The starting design is an 85-residue minibinder built from strands and a C-terminal helix, and the modelling finds no settled place for it on its target, an HTH iclR-type domain-containing protein from an Actinomycetota bacterium.

Target: MSRGHGRNQRRAVELLAADERAREEGLPPAALRRALGLDRSNARRLVRSLIARGDLEWATDAETGAPHVKLTFWTCLRVVMQRERYRDEPEPVKRYP

Starting design: SSKYKVLLILILKGYEFVLVLDEEKDKYLLLMRRVGKKGKEIPLPEGYDYTVLSFPSPKKASEEEEEEFIKLIKEYIEEVVEQLQ

The two are predicted to dock like this:
Amino acid sequence: MSRGHGRNQRRAVELLAADERAREEGLPPAALRRALGLDRSNARRLVRSLIARGDLEWATDAETGAPHVKLTFWTCLRVVMQRERYRDEPEPVKRYP
Amino acid sequence: SSKYKVLLILILKGYEFVLVLDEEKDKYLLLMRRVGKKGKEIPLPEGYDYTVLSFPSPKKASEEEEEEFIKLIKEYIEEVVEQLQ
Repeated sequence: MSRGHGRNQRRAVELLAADERAREEGLPPAALRRALGLDRSNARRLVRSLIARGDLEWATDAETGAPHVKLTFWTCLRVVMQRERYRDEPEPVKRYP
Repeated sequence: SSKYKVLLILILKGYEFVLVLDEEKDKYLLLMRRVGKKGKEIPLPEGYDYTVLSFPSPKKASEEEEEEFIKLIKEYIEEVVEQLQ
């Protein structure tokens, strides 16, 4: 068992929750792999384990049809709540017109 | 014409939270403001000062999933309010 597997699972979830676009669209698997510094075999294994665990799901790019991975609804909610709980001050709200 | 479905309104310790589904963008927003003296018809979303949470909604959710989601949001609001004290 890789000693870095749990760390990479957390890093993957954090990357996919990093901003509104990543949460809405997810990332191509290759982009996630590159960001984590993993080879293809280890990245595939990581994604498969996260899907099996219920943290990730497959999605498709609306324009190209290309596969993306993204957080499931419950994982996204949990991670976003955790990030907001630990902020020192609230993020400024974009005021709508 | 409203594009927002209101799922929860909660006033707690001087703060008003509203949970909405933006049906146009398919995302949930948890909005917050300090309660005014006569806040009746507060415009969505511009009448609120903070977006506490913003995240995509699933395409479909059962009634049971929505109820569980709302329960978790209520618990989260209680935590946020405690930190604002």

Every structure and binding outcome here is computed, not measured.

## Step 1: Gln83

Is tryptophan in place of Gln83, near the end of the binder's helix, an upgrade or a downgrade?

Prediction: a downgrade. Neither version docks convincingly, so no contacts explain why.

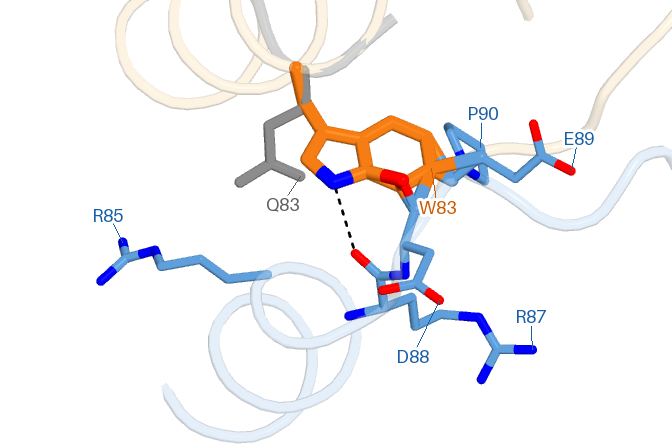
Tryptophan in place of Gln83 near target Arg85 and Arg87 to Pro90, with the old side chain gray, the new orange and the target blue. The close-ups each come from a single predicted structure, whose polar contacts are dashed; the description keeps to bonds found in a majority of the models.

## Step 2: Gln83

What does glutamate in place of Gln83 mean for binding?

Prediction: decline. The substitution adds negative charge, but with the binder still unplaced, the cause is unclear.

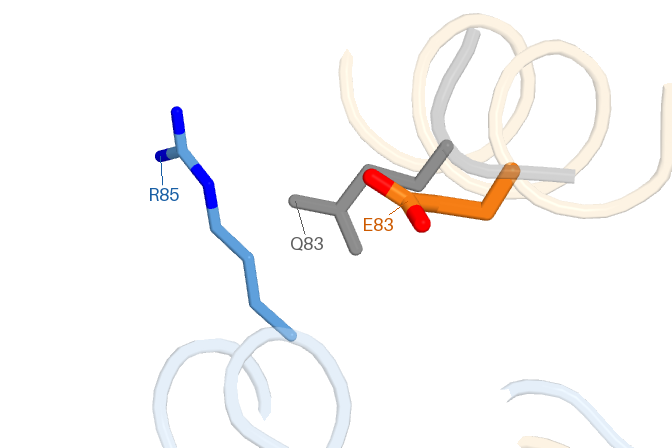
Glutamate in place of Gln83, with target Arg85.

## Step 3: Lys27

What happens to affinity with asparagine in place of Lys27, on the binder's third strand?

Prediction: it holds about steady. Removing this charge leaves the docking uncertain, and the starting design remains the running best.

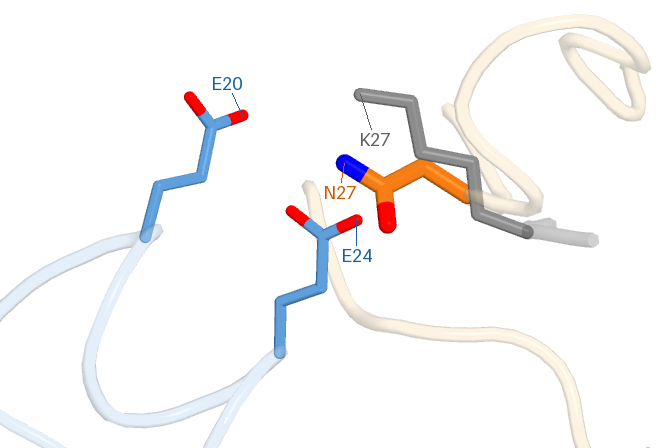
Asparagine in place of Lys27, with target Glu20 and Glu24.

## Step 4: Pro58

Should methionine in place of Pro58, in a binder loop, be a priority?

Prediction: yes, binding rises sharply. The binder now docks convincingly, with Met58 against target Phe73 and Trp74. A long, flexible, nonpolar side chain plausibly fits these rings well, though losing proline may also free the loop. This becomes the running best.

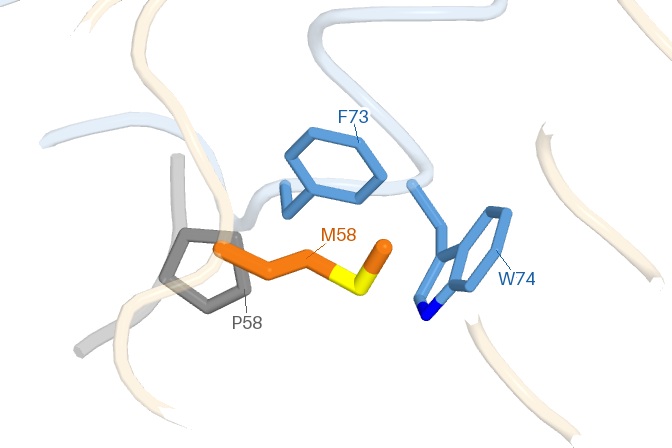
Methionine in place of Pro58, with target Phe73 and Trp74.

## Step 5: Phe69

Does lysine in place of Phe69, in the binder's helix, push affinity up or down?

Prediction: down. Phe69 rests against target Phe73, Trp74 and Leu77, whereas lysine finds no lasting partner and the binder sits differently. Burying a charge against this greasy patch is probably costly.

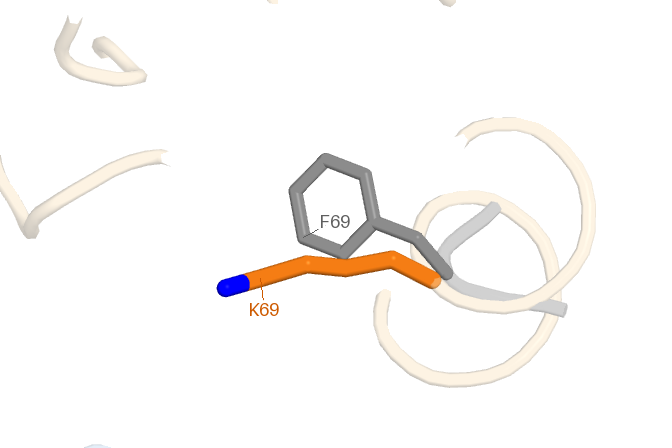
Lysine in place of Phe69, with the old binder laid onto the new pose and no target residue close enough to draw.

## Step 6: Phe55

Is histidine in place of Phe55, on the binder's fourth strand, an upgrade or a downgrade?

Prediction: a large downgrade. Phe55 nestles against target Phe73 and Leu77, and with histidine the docking becomes unreliable. A smaller, more polar ring seems a poor substitute on this hydrophobic surface.

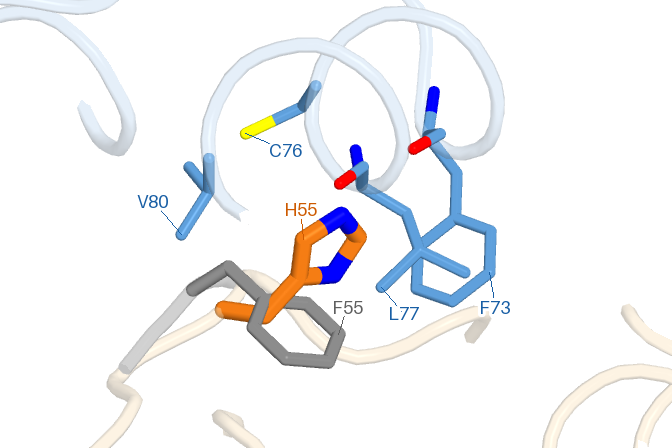
Histidine in place of Phe55, laid onto the earlier pose, with target Phe73, Cys76, Leu77 and Val80.

## Step 7: Tyr76

Which word sums up phenylalanine in place of Tyr76, in the binder's helix?

Prediction: improvement. Tyrosine touches target Met81, while phenylalanine also reaches Glu84. Binder Phe55 gains target Val80, and binder Val52 takes over from Leu53 against target Glu84. Dropping the hydroxyl may let the ring settle more snugly. Phe76 joins the running best.

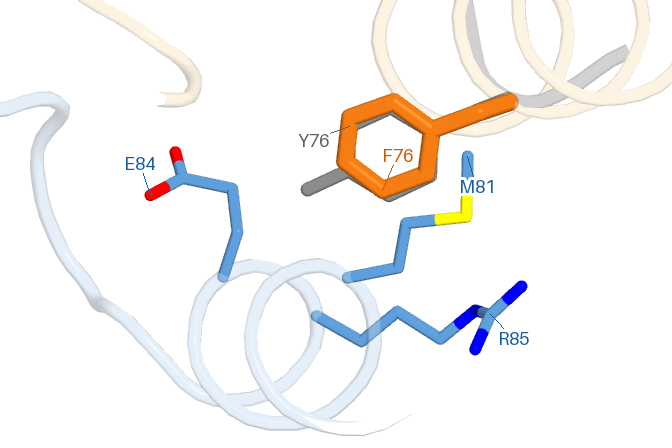
Phenylalanine in place of Tyr76, with target Met81, Glu84 and Arg85.

## Step 8: Thr51

How does affinity respond to isoleucine in place of Thr51, on the binder's fourth strand?

Prediction: it barely moves. Both residues form a backbone hydrogen bond with target Glu91, and isoleucine adds contact with target Val93 and Tyr96. Binder Asp22, Lys27 and Leu29 also reach that tyrosine, but binder Val52 and Phe76 lose target Glu84. Gains and losses may cancel, and Thr51 stays.

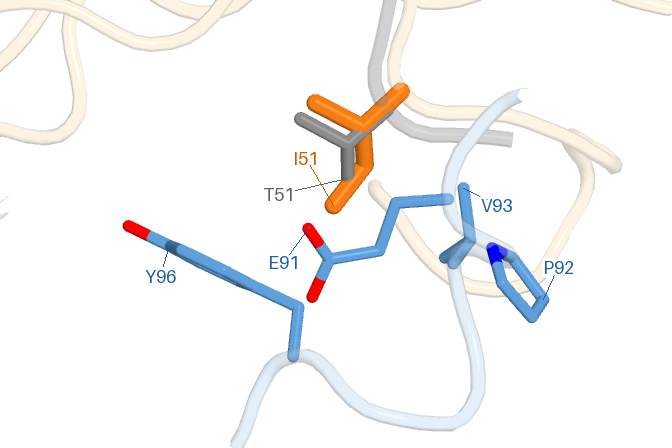
Isoleucine in place of Thr51, with target Glu91, Pro92, Val93 and Tyr96.

## Step 9: Phe69

Does leucine in place of the binder's Phe69 deserve priority?

Prediction: yes, binding rises. Leucine keeps target Phe73 and Trp74 but gives up Leu77, while binder Leu53 regains target Glu84 from Val52. Taken with the lysine result, this suggests the position needs nonpolar character and a smaller side chain fits more comfortably. Leu69 is carried forward.

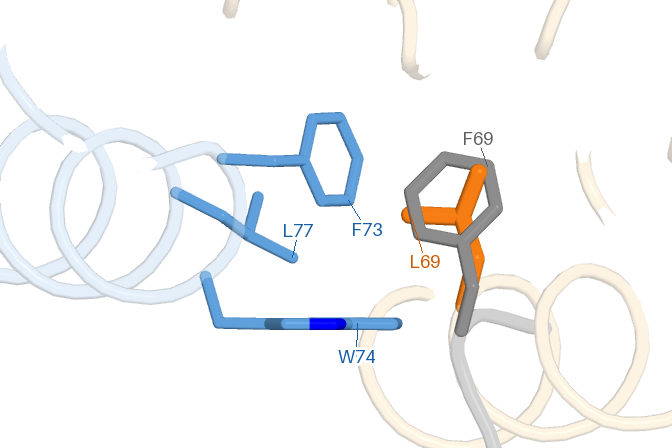
Leucine in place of Phe69, with target Phe73, Trp74 and Leu77.

## Step 10: Phe76

Which way does methionine in place of the binder's Phe76 move affinity?

Prediction: far down. Phenylalanine lies against target Met81 and Glu84, but methionine ends up at target Phe73 and Trp74 in a different binding arrangement. A flat, rigid ring may be what holds the helix in position.

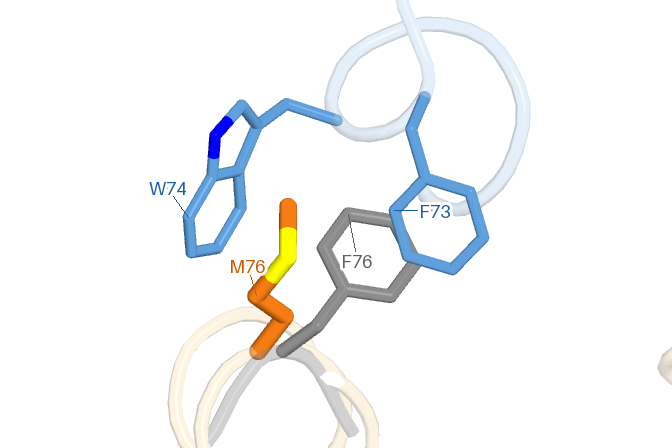
Methionine in place of Phe76, with the old binder laid onto the new pose and target Phe73 and Trp74 shown.

## Step 11: Gln83

Is lysine in place of the binder's Gln83 an upgrade or a downgrade?

Prediction: an upgrade. Glutamine hydrogen-bonds to the backbone of target Arg85, while lysine reaches the backbone at Arg87 and Glu89. Its long, positively charged side chain likely suits the carbonyl oxygens of this loop.

The pairing with the target's tail shifts too. Binder Asp49 moves its backbone bond from target Val93 to Arg95, Thr51 loses its backbone bond to target Glu91, and Tyr50 leaves target Pro90. Binder Met32 and Pro45 pick up target Pro92 and Arg95, respectively. Lys83 enters the running best.

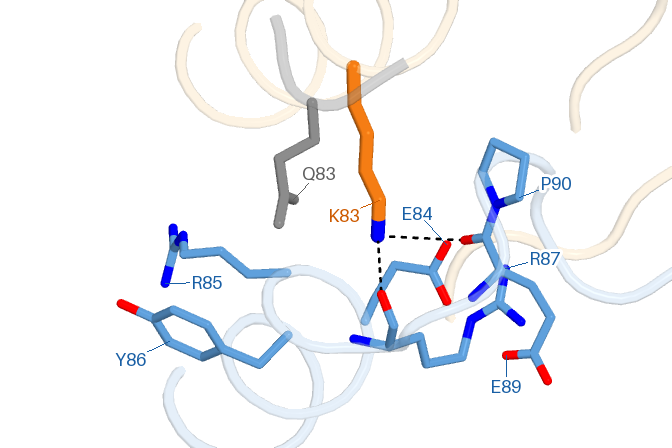
Lysine in place of Gln83, with target Glu84 to Arg87, Glu89 and Pro90.

## Step 12: Ser57

What follows from leucine in place of Ser57, in a binder loop?

Prediction: decline. Either residue only grazes target Phe73, so the extra bulk buys little. Hydrogen bonds from binder Ser54 to target Arg23 and from binder Lys83 to target Arg87 disappear, perhaps because the loop is disturbed.

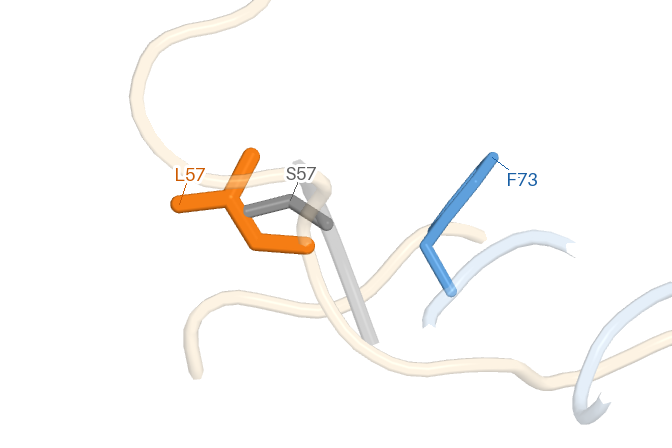
Leucine in place of Ser57, with target Phe73.

## Step 13: Asp49

What happens to affinity with tryptophan in place of Asp49, on the binder's fourth strand?

Prediction: it falls. Aspartate pairs backbone to backbone with target Arg95, whereas tryptophan merely brushes Arg95 and Tyr96. Binder Met32, Pro45 and Tyr48 also lose contacts with the tail, although binder Glu79 gains target Arg85. The bulky ring probably disrupts the pairing.

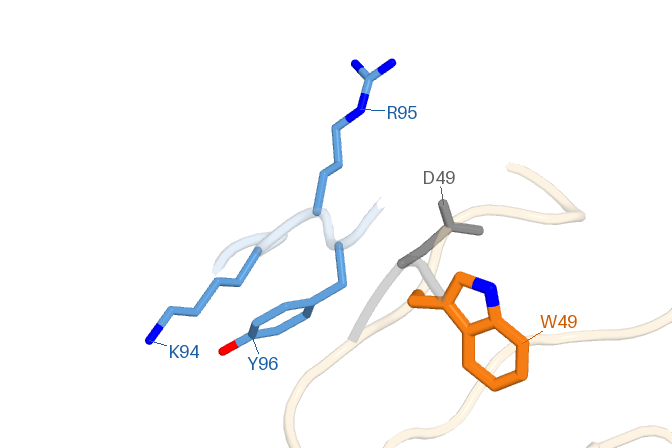
Tryptophan in place of Asp49, with target Lys94, Arg95 and Tyr96.

## Step 14: Val52

Is alanine in place of Val52, on that same strand, worth prioritizing?

Prediction: no, binding falls. Valine sits against target Pro92, while alanine only skims target Glu84. Binder Met32, Pro45 and Asp49 lose contacts with the tail as well, suggesting that valine's branched side chain helps seat it.

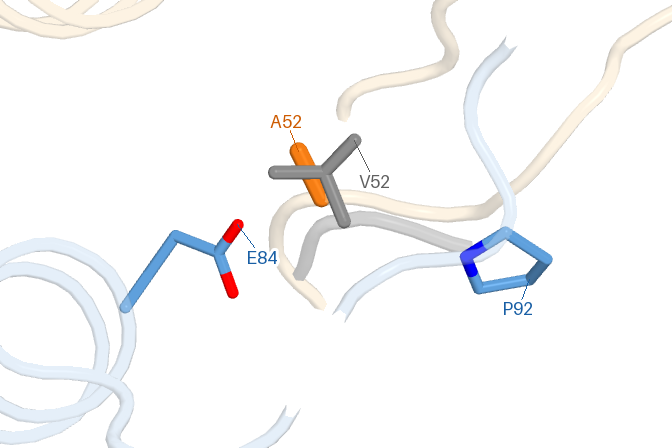
Alanine in place of Val52, with target Glu84 and Pro92.

## Step 15: Lys83

Does leucine in place of the binder's Lys83 send affinity up or down?

Prediction: down. Leucine's side chain cannot make lysine's hydrogen bonds to target Arg87 and Glu89, and it hardly reaches target Arg85. Binder Met32, Asp49 and Tyr50 also lose tail contacts, so lysine may steady that whole stretch.

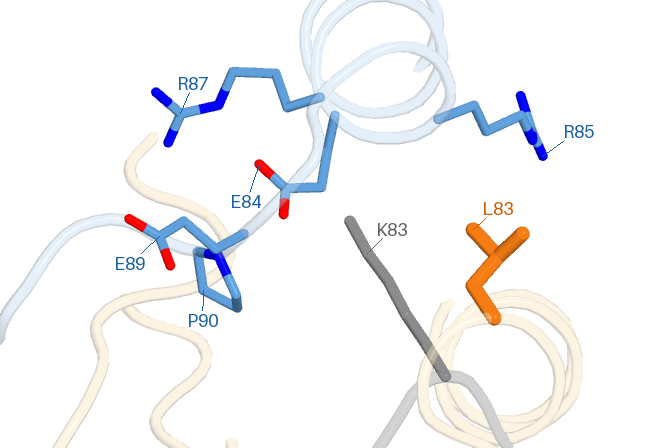
Leucine in place of Lys83, with target Glu84, Arg85, Arg87, Glu89 and Pro90.

## Step 16: Asp49

Is asparagine in place of the binder's Asp49 an upgrade or a downgrade?

Prediction: neither, a sideways move. The backbone bond with target Arg95 survives, suggesting that a compact side chain matters more here than negative charge. Asp49 stays.

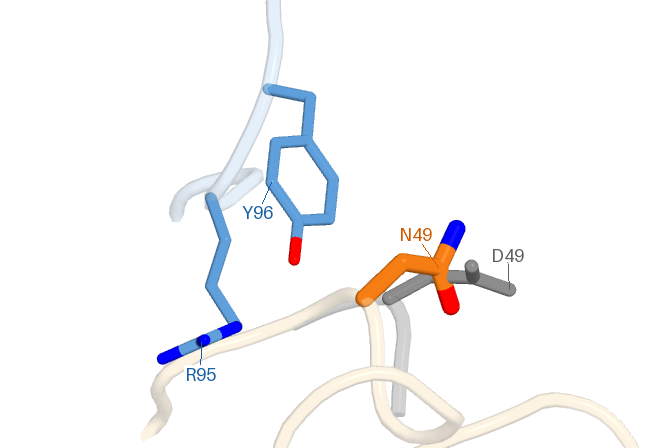
Asparagine in place of Asp49, with target Arg95 and Tyr96.

## What this target wants

The overall best design carries Met58, Leu69, Phe76 and Lys83. It has a confidently modelled interface and is predicted to bind far better than the start.

Final design: SSKYKVLLILILKGYEFVLVLDEEKDKYLLLMRRVGKKGKEIPLPEGYDYTVLSFPSMKKASEEEEEELIKLIKEFIEEVVEKLQ

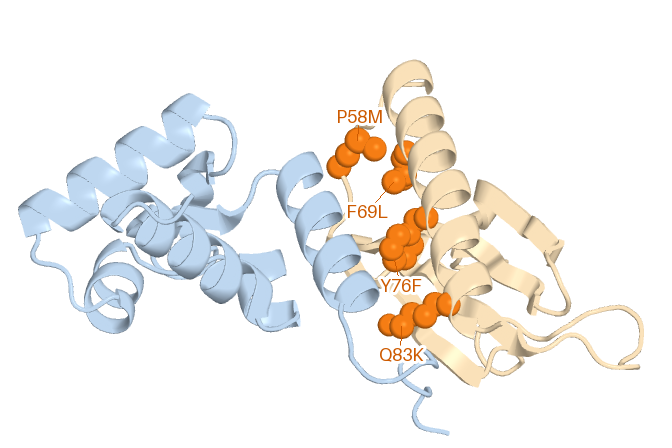
The final complex, with the target pale blue, the binder pale orange and the substituted side chains as orange spheres.

The predictions favor nonpolar cover for the target's helical patch of Phe73, Trp74, Leu77, Val80 and Met81. On the binder, that means phenylalanine at 55, methionine at 58 and leucine at 69, with phenylalanine at 76 lying against target Met81, Glu84 and Arg85. Salt bridges flank the patch, joining binder Lys27 to target Glu20 and binder Glu79 to target Arg85, though their value is untested in the final arrangement.

They also favor holding the target's tail along the binder's fourth strand, through backbone bonds from binder Asp49 to target Arg95 and from binder Thr51 to target Val93. A compact residue at binder position 49, valine at 52 and lysine at 83 appear to support that hold.

The substitutions they disfavor add polarity or charge at binder position 55 or 69, add bulk at 49 or 57, shrink 52, remove the ring at 76, or put leucine, tryptophan or glutamate at 83.